# Mutating a nanobody against a Spirosoma DUF3224 protein

The target is a DUF3224 domain-containing protein from Spirosoma.

Target sequence: MKATAQRIYKSWKEDAYDELDGAPKLTQSRVRNTFVGDIEGESWEEYLMMYRSDDSCSFIGLERIIGKLGERSGSFVVQGIGTYENGMAHASLTIIPGSGTGDLIGIRGQGEYVAPKGQYSTVTLDYEFN

Starting nanobody and first template, numbered sequentially: QVQLVESGGGVVQPGRSLRLSCAASGSTSGLVLMGWYRQAPGKQRELVASIFTVDGITNYADSVKGRFTISRDNSKNTMYLQMNSLKPEDTAVYYCYAVALKASSWYEPTSDDYWGQGTQVTVSS

The predicted pose of the binder on its target:
Amino acid sequence: MKATAQRIYKSWKEDAYDELDGAPKLTQSRVRNTFVGDIEGESWEEYLMMYRSDDSCSFIGLERIIGKLGERSGSFVVQGIGTYENGMAHASLTIIPGSGTGDLIGIRGQGEYVAPKGQYSTVTLDYEFN
Amino acid sequence: QVQLVESGGGVVQPGRSLRLSCAASGSTSGLVLMGWYRQAPGKQRELVASIFTVDGITNYADSVKGRFTISRDNSKNTMYLQMNSLKPEDTAVYYCYAVALKASSWYEPTSDDYWGQGTQVTVSS
């Protein structure tokens, strides 16, 4: 089964947790979003970021999505790994097995997102159920 | 700050058409999404259709697919909902809805939601 949705940032709080002079800084981002499309709901992310510069970073994190996926209601957790370069974020996504609740119990899959600077993300998932 | 003004609501017979318009004004440079929600008596507000401002991606509720078409005139910051083959089930107050991003940076962006006051659409014989 396939889903496409847009993810709109609602809030973003980012704090450095490791700063070493002359080294790329490490931050933690807490992000709240809404989804529109085949995913309809809200999410919260916890991401760790390493900045090579103000316009270049690598990141990894978890996102709990709560709402509807197609006609199924519940929640699930997605792992993301990605980079931001040249005005564009790209991430590979994995639906974490065992994270599904409600009608989403047994969900698994993978996907990606792309997020141009100053815009919403486009999220695609390829998913199935046990 | 964004202001949304709807127009085009009314009373029509089943099988007829209406076109809703929503004009956006104010600080519109950050708009990323516009759309229509509706609320029938005793029901929760539901998404009808939406359009993203940069790439024009549209989304429709299953109940309106093939009958309703959302479009946007970027030069006027005006969104339209063409509603064809109207059914009694389409009777509701229709609200214009928009989302604007407050920051232009990929880091620490936030957004605000804006709603119109609503326009009544009634489909009855």

All structures and binding effects here are computed estimates that only experiments could confirm.

## 1. N59Q+D113N

Binder N59, in CDR2, grazes target V36 and G37, while D113, in CDR3, forms a salt bridge with target K10. With N59Q+D113N, predicted affinity falls, and the template stays. The candidate cannot be placed reliably on the target. Losing the charge pair is a plausible cause, though the longer glutamine may contribute.

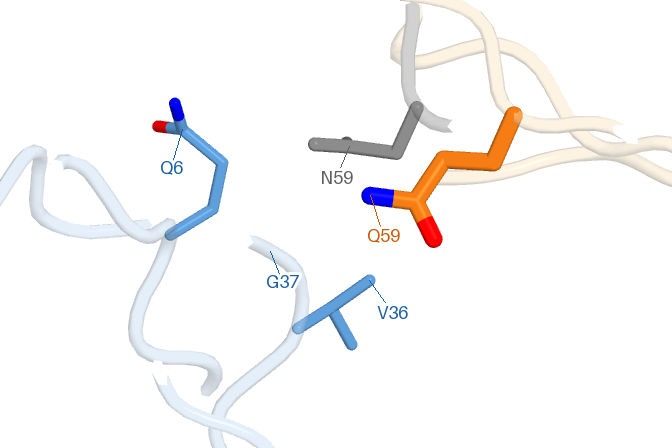
N59Q is shown near target Q6, V36 and G37, with the old side chain gray, the new one orange and target residues blue. Throughout, dashed lines are the polar contacts of just the one model drawn; the description keeps to bonds found in a majority of the models.

## 2. V32F+S111F

Binder V32, in CDR1, rests against target Y120, and S111, in CDR3, hydrogen-bonds to target K10 and the Y9 backbone. Phenylalanine at both positions is predicted to weaken binding greatly. No dependable binding geometry emerges. Both rings add bulk, and F111 lacks serine's hydroxyl, so crowding and lost hydrogen bonds may both matter.

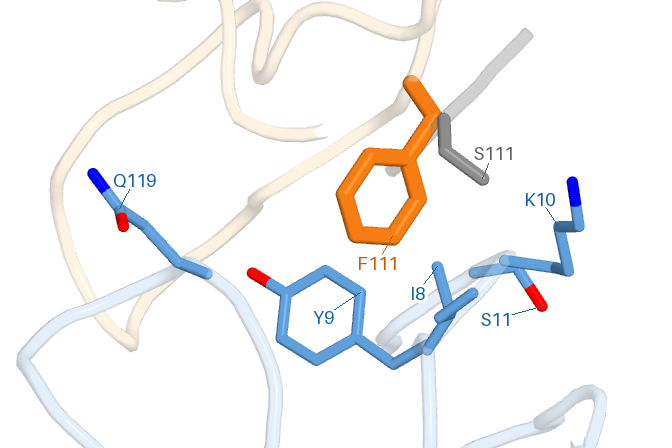
S111F is shown with target Y9, K10 and S11.

## 3. V54Y

V54Y enlarges a CDR2 residue that contacts target Q119. Predicted affinity is essentially unchanged, so the template keeps valine. The tyrosine reaches target P116, Q119 and Y120, and its backbone hydrogen-bonds to Y120. Extra contacts alone need not improve a design.

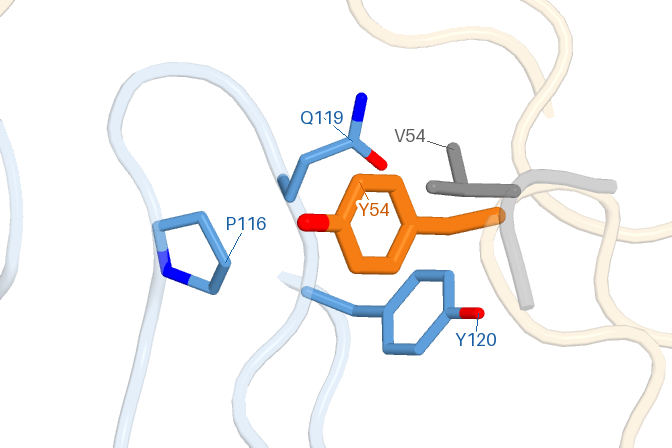
V54Y is shown with target P116, Q119 and Y120.

## 4. F52Y

Binder F52, in CDR2, lies against target Q6, I8, V36 and Y120. F52Y, which adds only a hydroxyl, is disfavored by the calculation. The candidate's placement is uncertain, but this largely nonpolar patch may accommodate a buried polar group poorly.

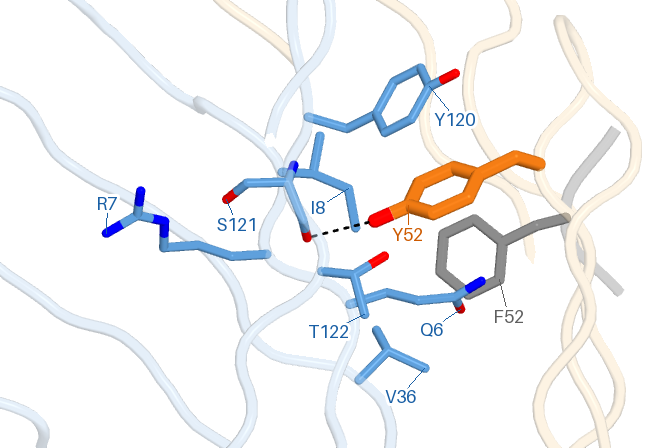
F52Y is shown among target Q6, I8, V36 and Y120.

## 5. F52P

F52P removes the aromatic ring from that same patch. The mutation is predicted to stabilize the complex, and this candidate becomes the template.

Proline only brushes target Y120. Binder L33 shifts from target I8 to Q6, V36 and Y120, while binder D55 loses its hydrogen bond to Y120. The small, rigid residue may shape CDR2 and let L33 take over surface the ring had covered.

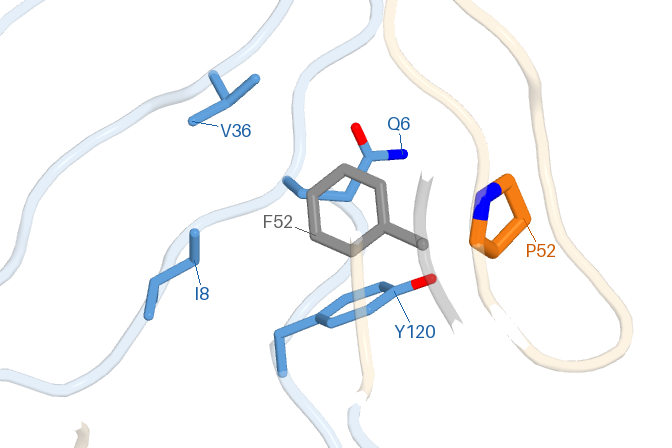
F52P is shown with target Q6, I8, V36 and Y120.

## 6. Y107G+E108D+P109M+T110S

In CDR3, Y107 contacts target Y51 and makes backbone-mediated hydrogen bonds with target W12 and D54. Binder E108 sits near the like-charged target E14, P109 lies against target Y9 and W12, and T110 skims target Y9 to S11. With all four mutated, predicted affinity rises sharply, and the set enters the template.

M109 keeps proline's partners, while G107, D108 and S110 make only light contact. Binder W106 gains contact with target Y51 and C57, plus a hydrogen bond to Y51. Removing the tyrosine may let W106 settle in, and the shorter aspartate may ease repulsion, but no single mutation can be credited.

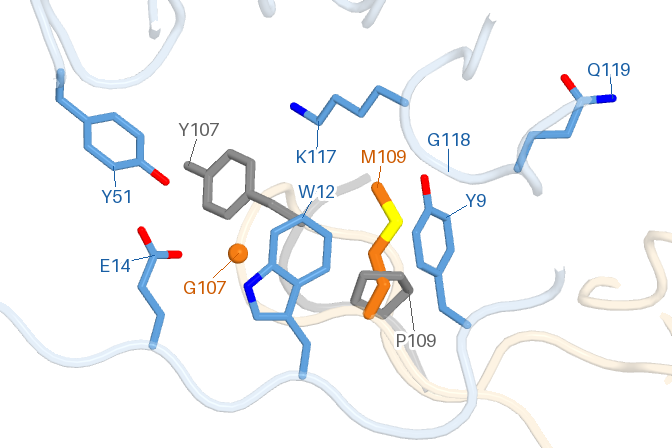
P109M and Y107G are shown with target Y9, W12, E14 and Y51.

## 7. D112P

Binder D112, in CDR3, has only marginal contact with target K10. The D112P candidate is expected to be a much weaker binder, and its bound position is unresolved. Proline restricts the backbone and may distort the loop between binder S111 and D113, both of which engage K10.

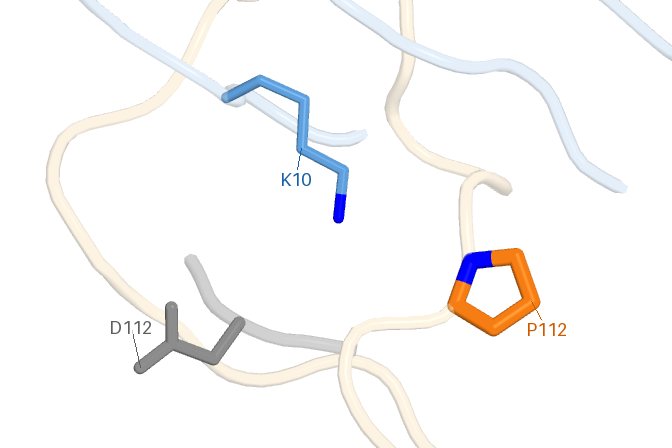
D112P is shown near target K10, with the candidate laid onto the template's pose.

## 8. I57Q+D108I

Binder I57, in CDR2, touches target T4 and hydrogen-bonds through its backbone to Q6, while binder D108 grazes target W12. I57Q+D108I is predicted to destabilize the complex severely.

The T4 and W12 contacts persist, but the Q6 bond disappears, as does a backbone hydrogen bond between binder S104 and target G118. These losses suggest that both loops shift.

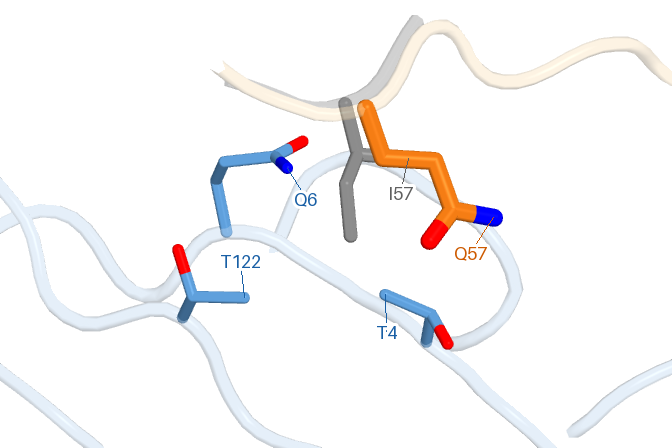
I57Q is shown with target T4, Q6 and T122.

## 9. L33M+S50R

Binder L33, in CDR1, sits against target V36, and S50, in CDR2, lightly meets target Q6 and V36. The calculation strongly disfavors L33M+S50R.

R50 contacts V36 and forms a salt bridge with target E40, but M33 makes only glancing contacts. In the binder's framework, Y37 loses its hydrogen bond and packing with E40, and L47 loses V36. The new charge pair probably costs more in displaced contacts than it returns.

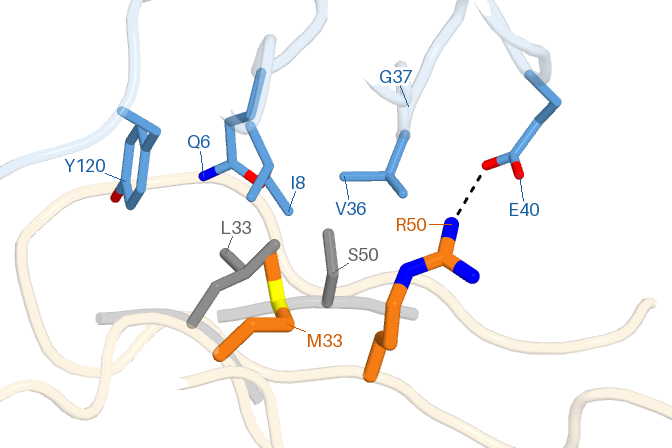
L33M and S50R are shown with target Q6, I8, V36 and E40.

## 10. V54S+L101M

Binder V54 now only skims target Q119, and L101, in CDR3, contacts target G118. V54S+L101M is predicted to strengthen binding, and both mutations are carried forward.

S54 remains peripheral, whereas M101 spans G118 and Q119, and binder M109 gains target K117 and G118. Flexible methionine may fit this target loop more closely, although serine's contribution cannot be separated.

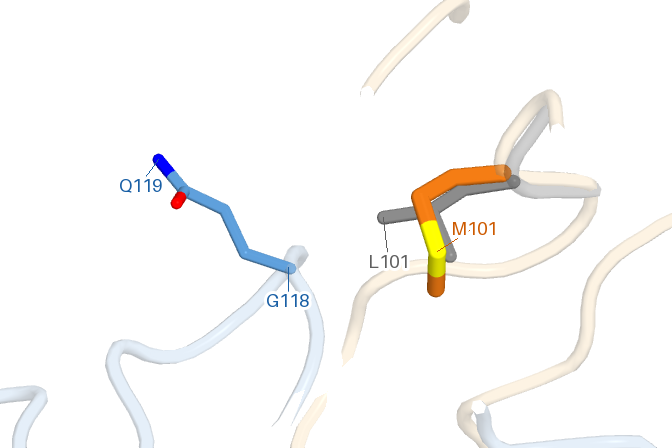
L101M is shown with target G118 and Q119.

## 11. V32T+S50G+Y97N+M101L

These mutations span all three CDRs. Binder V32 contacts target Y120, S50 grazes target Q6 and V36, Y97 leans on V36, and M101 covers target G118 and Q119. Predicted affinity falls steeply, and no trustworthy arrangement is found. Making positions 32 and 97 more polar may undermine hydrophobic packing, but the causes are entangled.

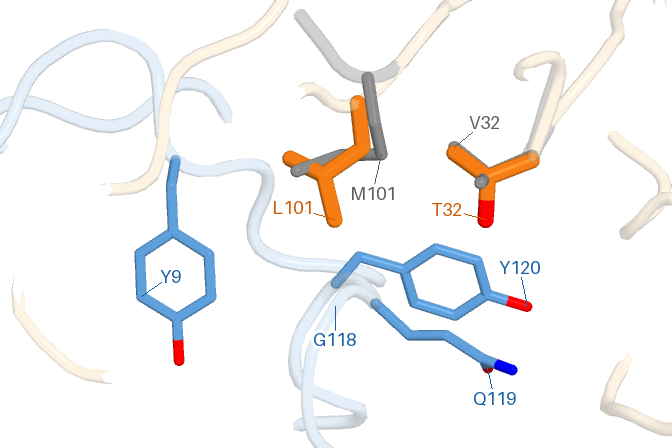
M101L and V32T are shown with target G118, Q119 and Y120.

## 12. Y97M+M101H+M109T+D113Y

Within CDR3, Y97 meets target V36, M101 and M109 share the target loop around G118, M109 also touches target Y9 and W12, and D113 pairs with target K10. Replacing all four is predicted to weaken binding greatly. The new contacts cannot be assigned, though giving up a salt bridge and both existing methionines is plausibly costly.

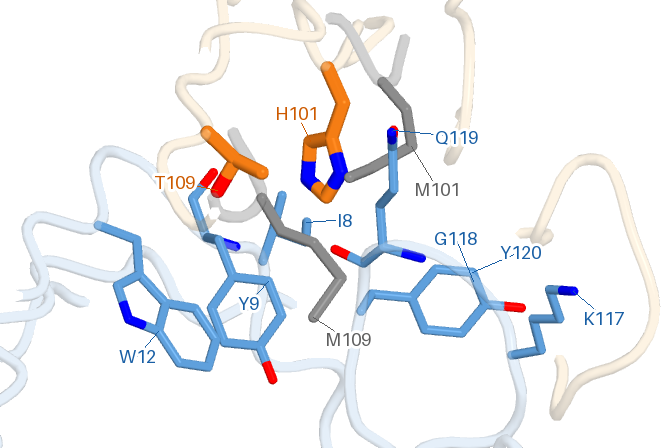
M109T and M101H are shown with target Y9, W12, K117, G118 and Q119.

## 13. P52F+M101L+G107Y+M109P

This candidate restores four starting residues. In the template, P52 brushes target Y120, G107 brushes target W12 and E14, and both methionines contact the target's G118 loop. The combination is heavily disfavored by the calculation and yields no reliable complex. This suggests that at least some of these positions matter to the earlier gains, without showing which.

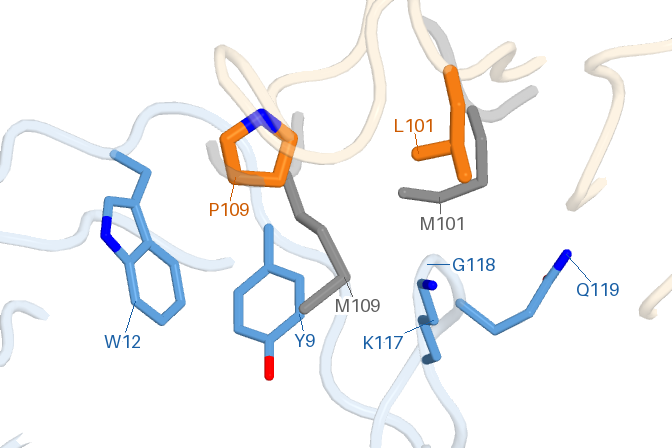
M109P and M101L are shown with target Y9, W12 and G118.

## 14. M109R+S111G

Binder M109 lies among target Y9, W12, K117 and G118, and binder S111 hydrogen-bonds to target Y9 and K10. M109R+S111G is expected to give a far weaker binder.

R109 retains only Y9. G111 bonds to Y9 and K10 through its backbone but has no hydroxyl. Binder M101 trades G118 for target Y120, and binder S104 and W106 lose their hydrogen bonds to target G118 and Y51. A charge beside aromatic residues and a looser backbone may unsettle CDR3.

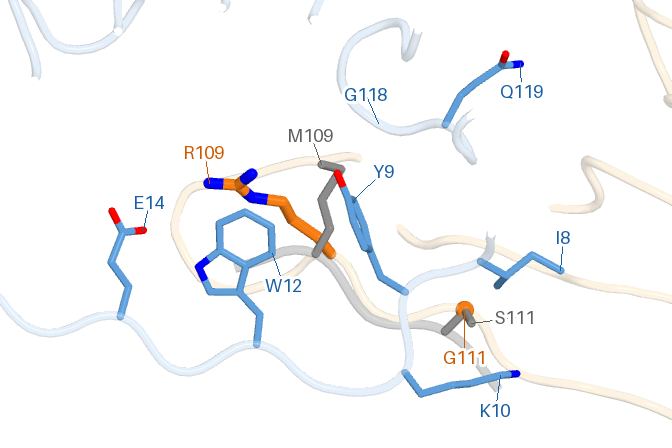
M109R and S111G are shown with target Y9, K10, W12 and G118.

## 15. V32A

V32A shortens the CDR1 side chain resting on target Y120. Predicted affinity falls. Alanine still reaches Y120, but binder W106 loses its hydrogen bond to target Y51, and binder M109 loses target K117. Valine may support CDR3 indirectly, though the local contacts do not explain how.

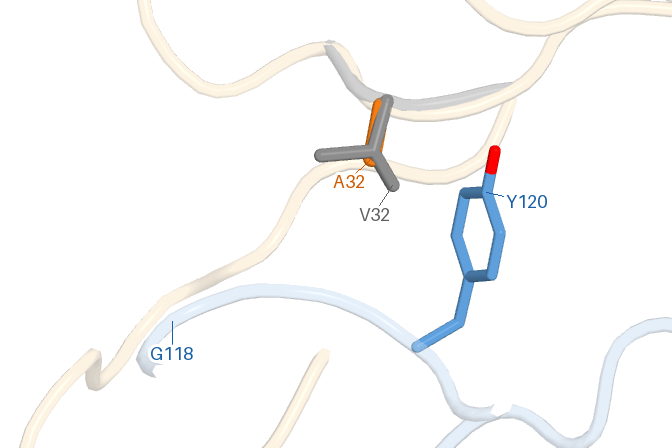
V32A is shown with target G118 and Y120.

## 16. N59R+D113R

Binder N59 now hydrogen-bonds to target Q6 and contacts G37, while binder D113 still pairs with target K10. Arginine at both sites is predicted to destabilize the complex greatly, leaving no credible binding mode. R113 would face a like charge, and R59 may be too long. As in candidate 1, the two positions change together, so neither is isolated.

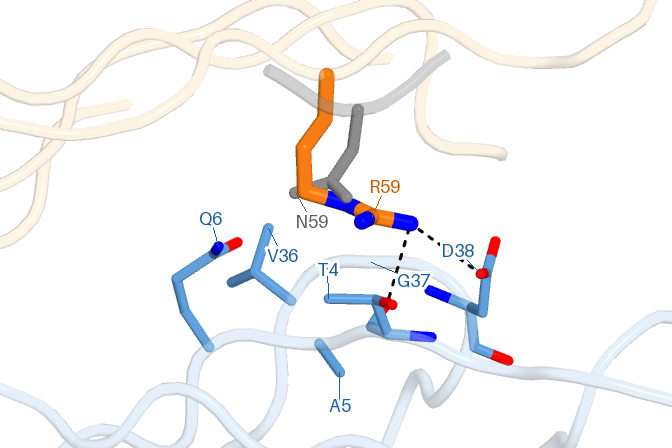
N59R is shown with target Q6, V36 and G37.

## 17. V32F

V32F, now on its own, enlarges the binder residue beside target Y120. Predicted affinity falls sharply, and valine stays.

The ring reaches target I8, Q119 and Y120, and binder L33 gains I8. However, binder M101 and S104 lose target G118, and binder M109 loses target K117. The ring probably wedges this target loop away from CDR3. Together with V32A, this points to a preference for intermediate size.

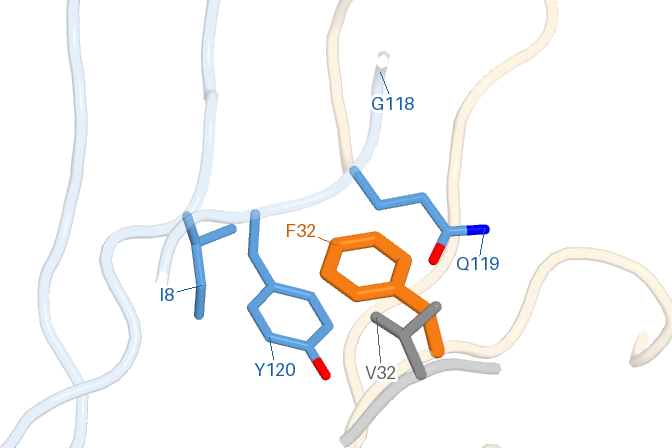
V32F is shown with target I8, G118, Q119 and Y120.

## What the target wants

The best design is candidate 10, carrying F52P+V54S+L101M+Y107G+E108D+P109M+T110S. Its interface is modelled with confidence, and it is expected to be a much stronger binder than the start.

Final sequence: QVQLVESGGGVVQPGRSLRLSCAASGSTSGLVLMGWYRQAPGKQRELVASIPTSDGITNYADSVKGRFTISRDNSKNTMYLQMNSLKPEDTAVYYCYAVAMKASSWGDMSSDDYWGQGTQVTVSS

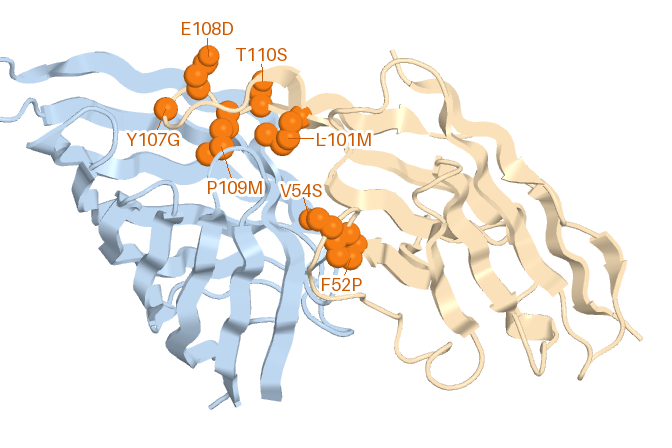
The final complex is shown with the target pale blue, the binder pale orange and side chains that differ from the start as orange spheres.

The predictions favor an interface led by CDR3. Binder W106, never itself mutated, fills a largely aromatic site including target W12, Y51, F59 and Y84. The favored combinations put glycine at 107, aspartate at 108 and flexible, nonpolar methionines at 101 and 109. Polar anchors come from the binder's S111 hydroxyl and D113 carboxylate at target K10, and its S104 backbone at target G118.

Elsewhere on the binder, the calculations prefer a medium-sized hydrophobic residue at 32 and proline over an aromatic ring at 52, while 54 is tolerant. Binder L33, L47 and Y97 cover target V36, I57 and N59 hydrogen-bond to target Q6, and Y37 bonds to target E40.

The predictions argue against proline at 112, combinations that remove the acid at 113 or put a charge at 109, and bulky residues that gain contacts by displacing existing ones.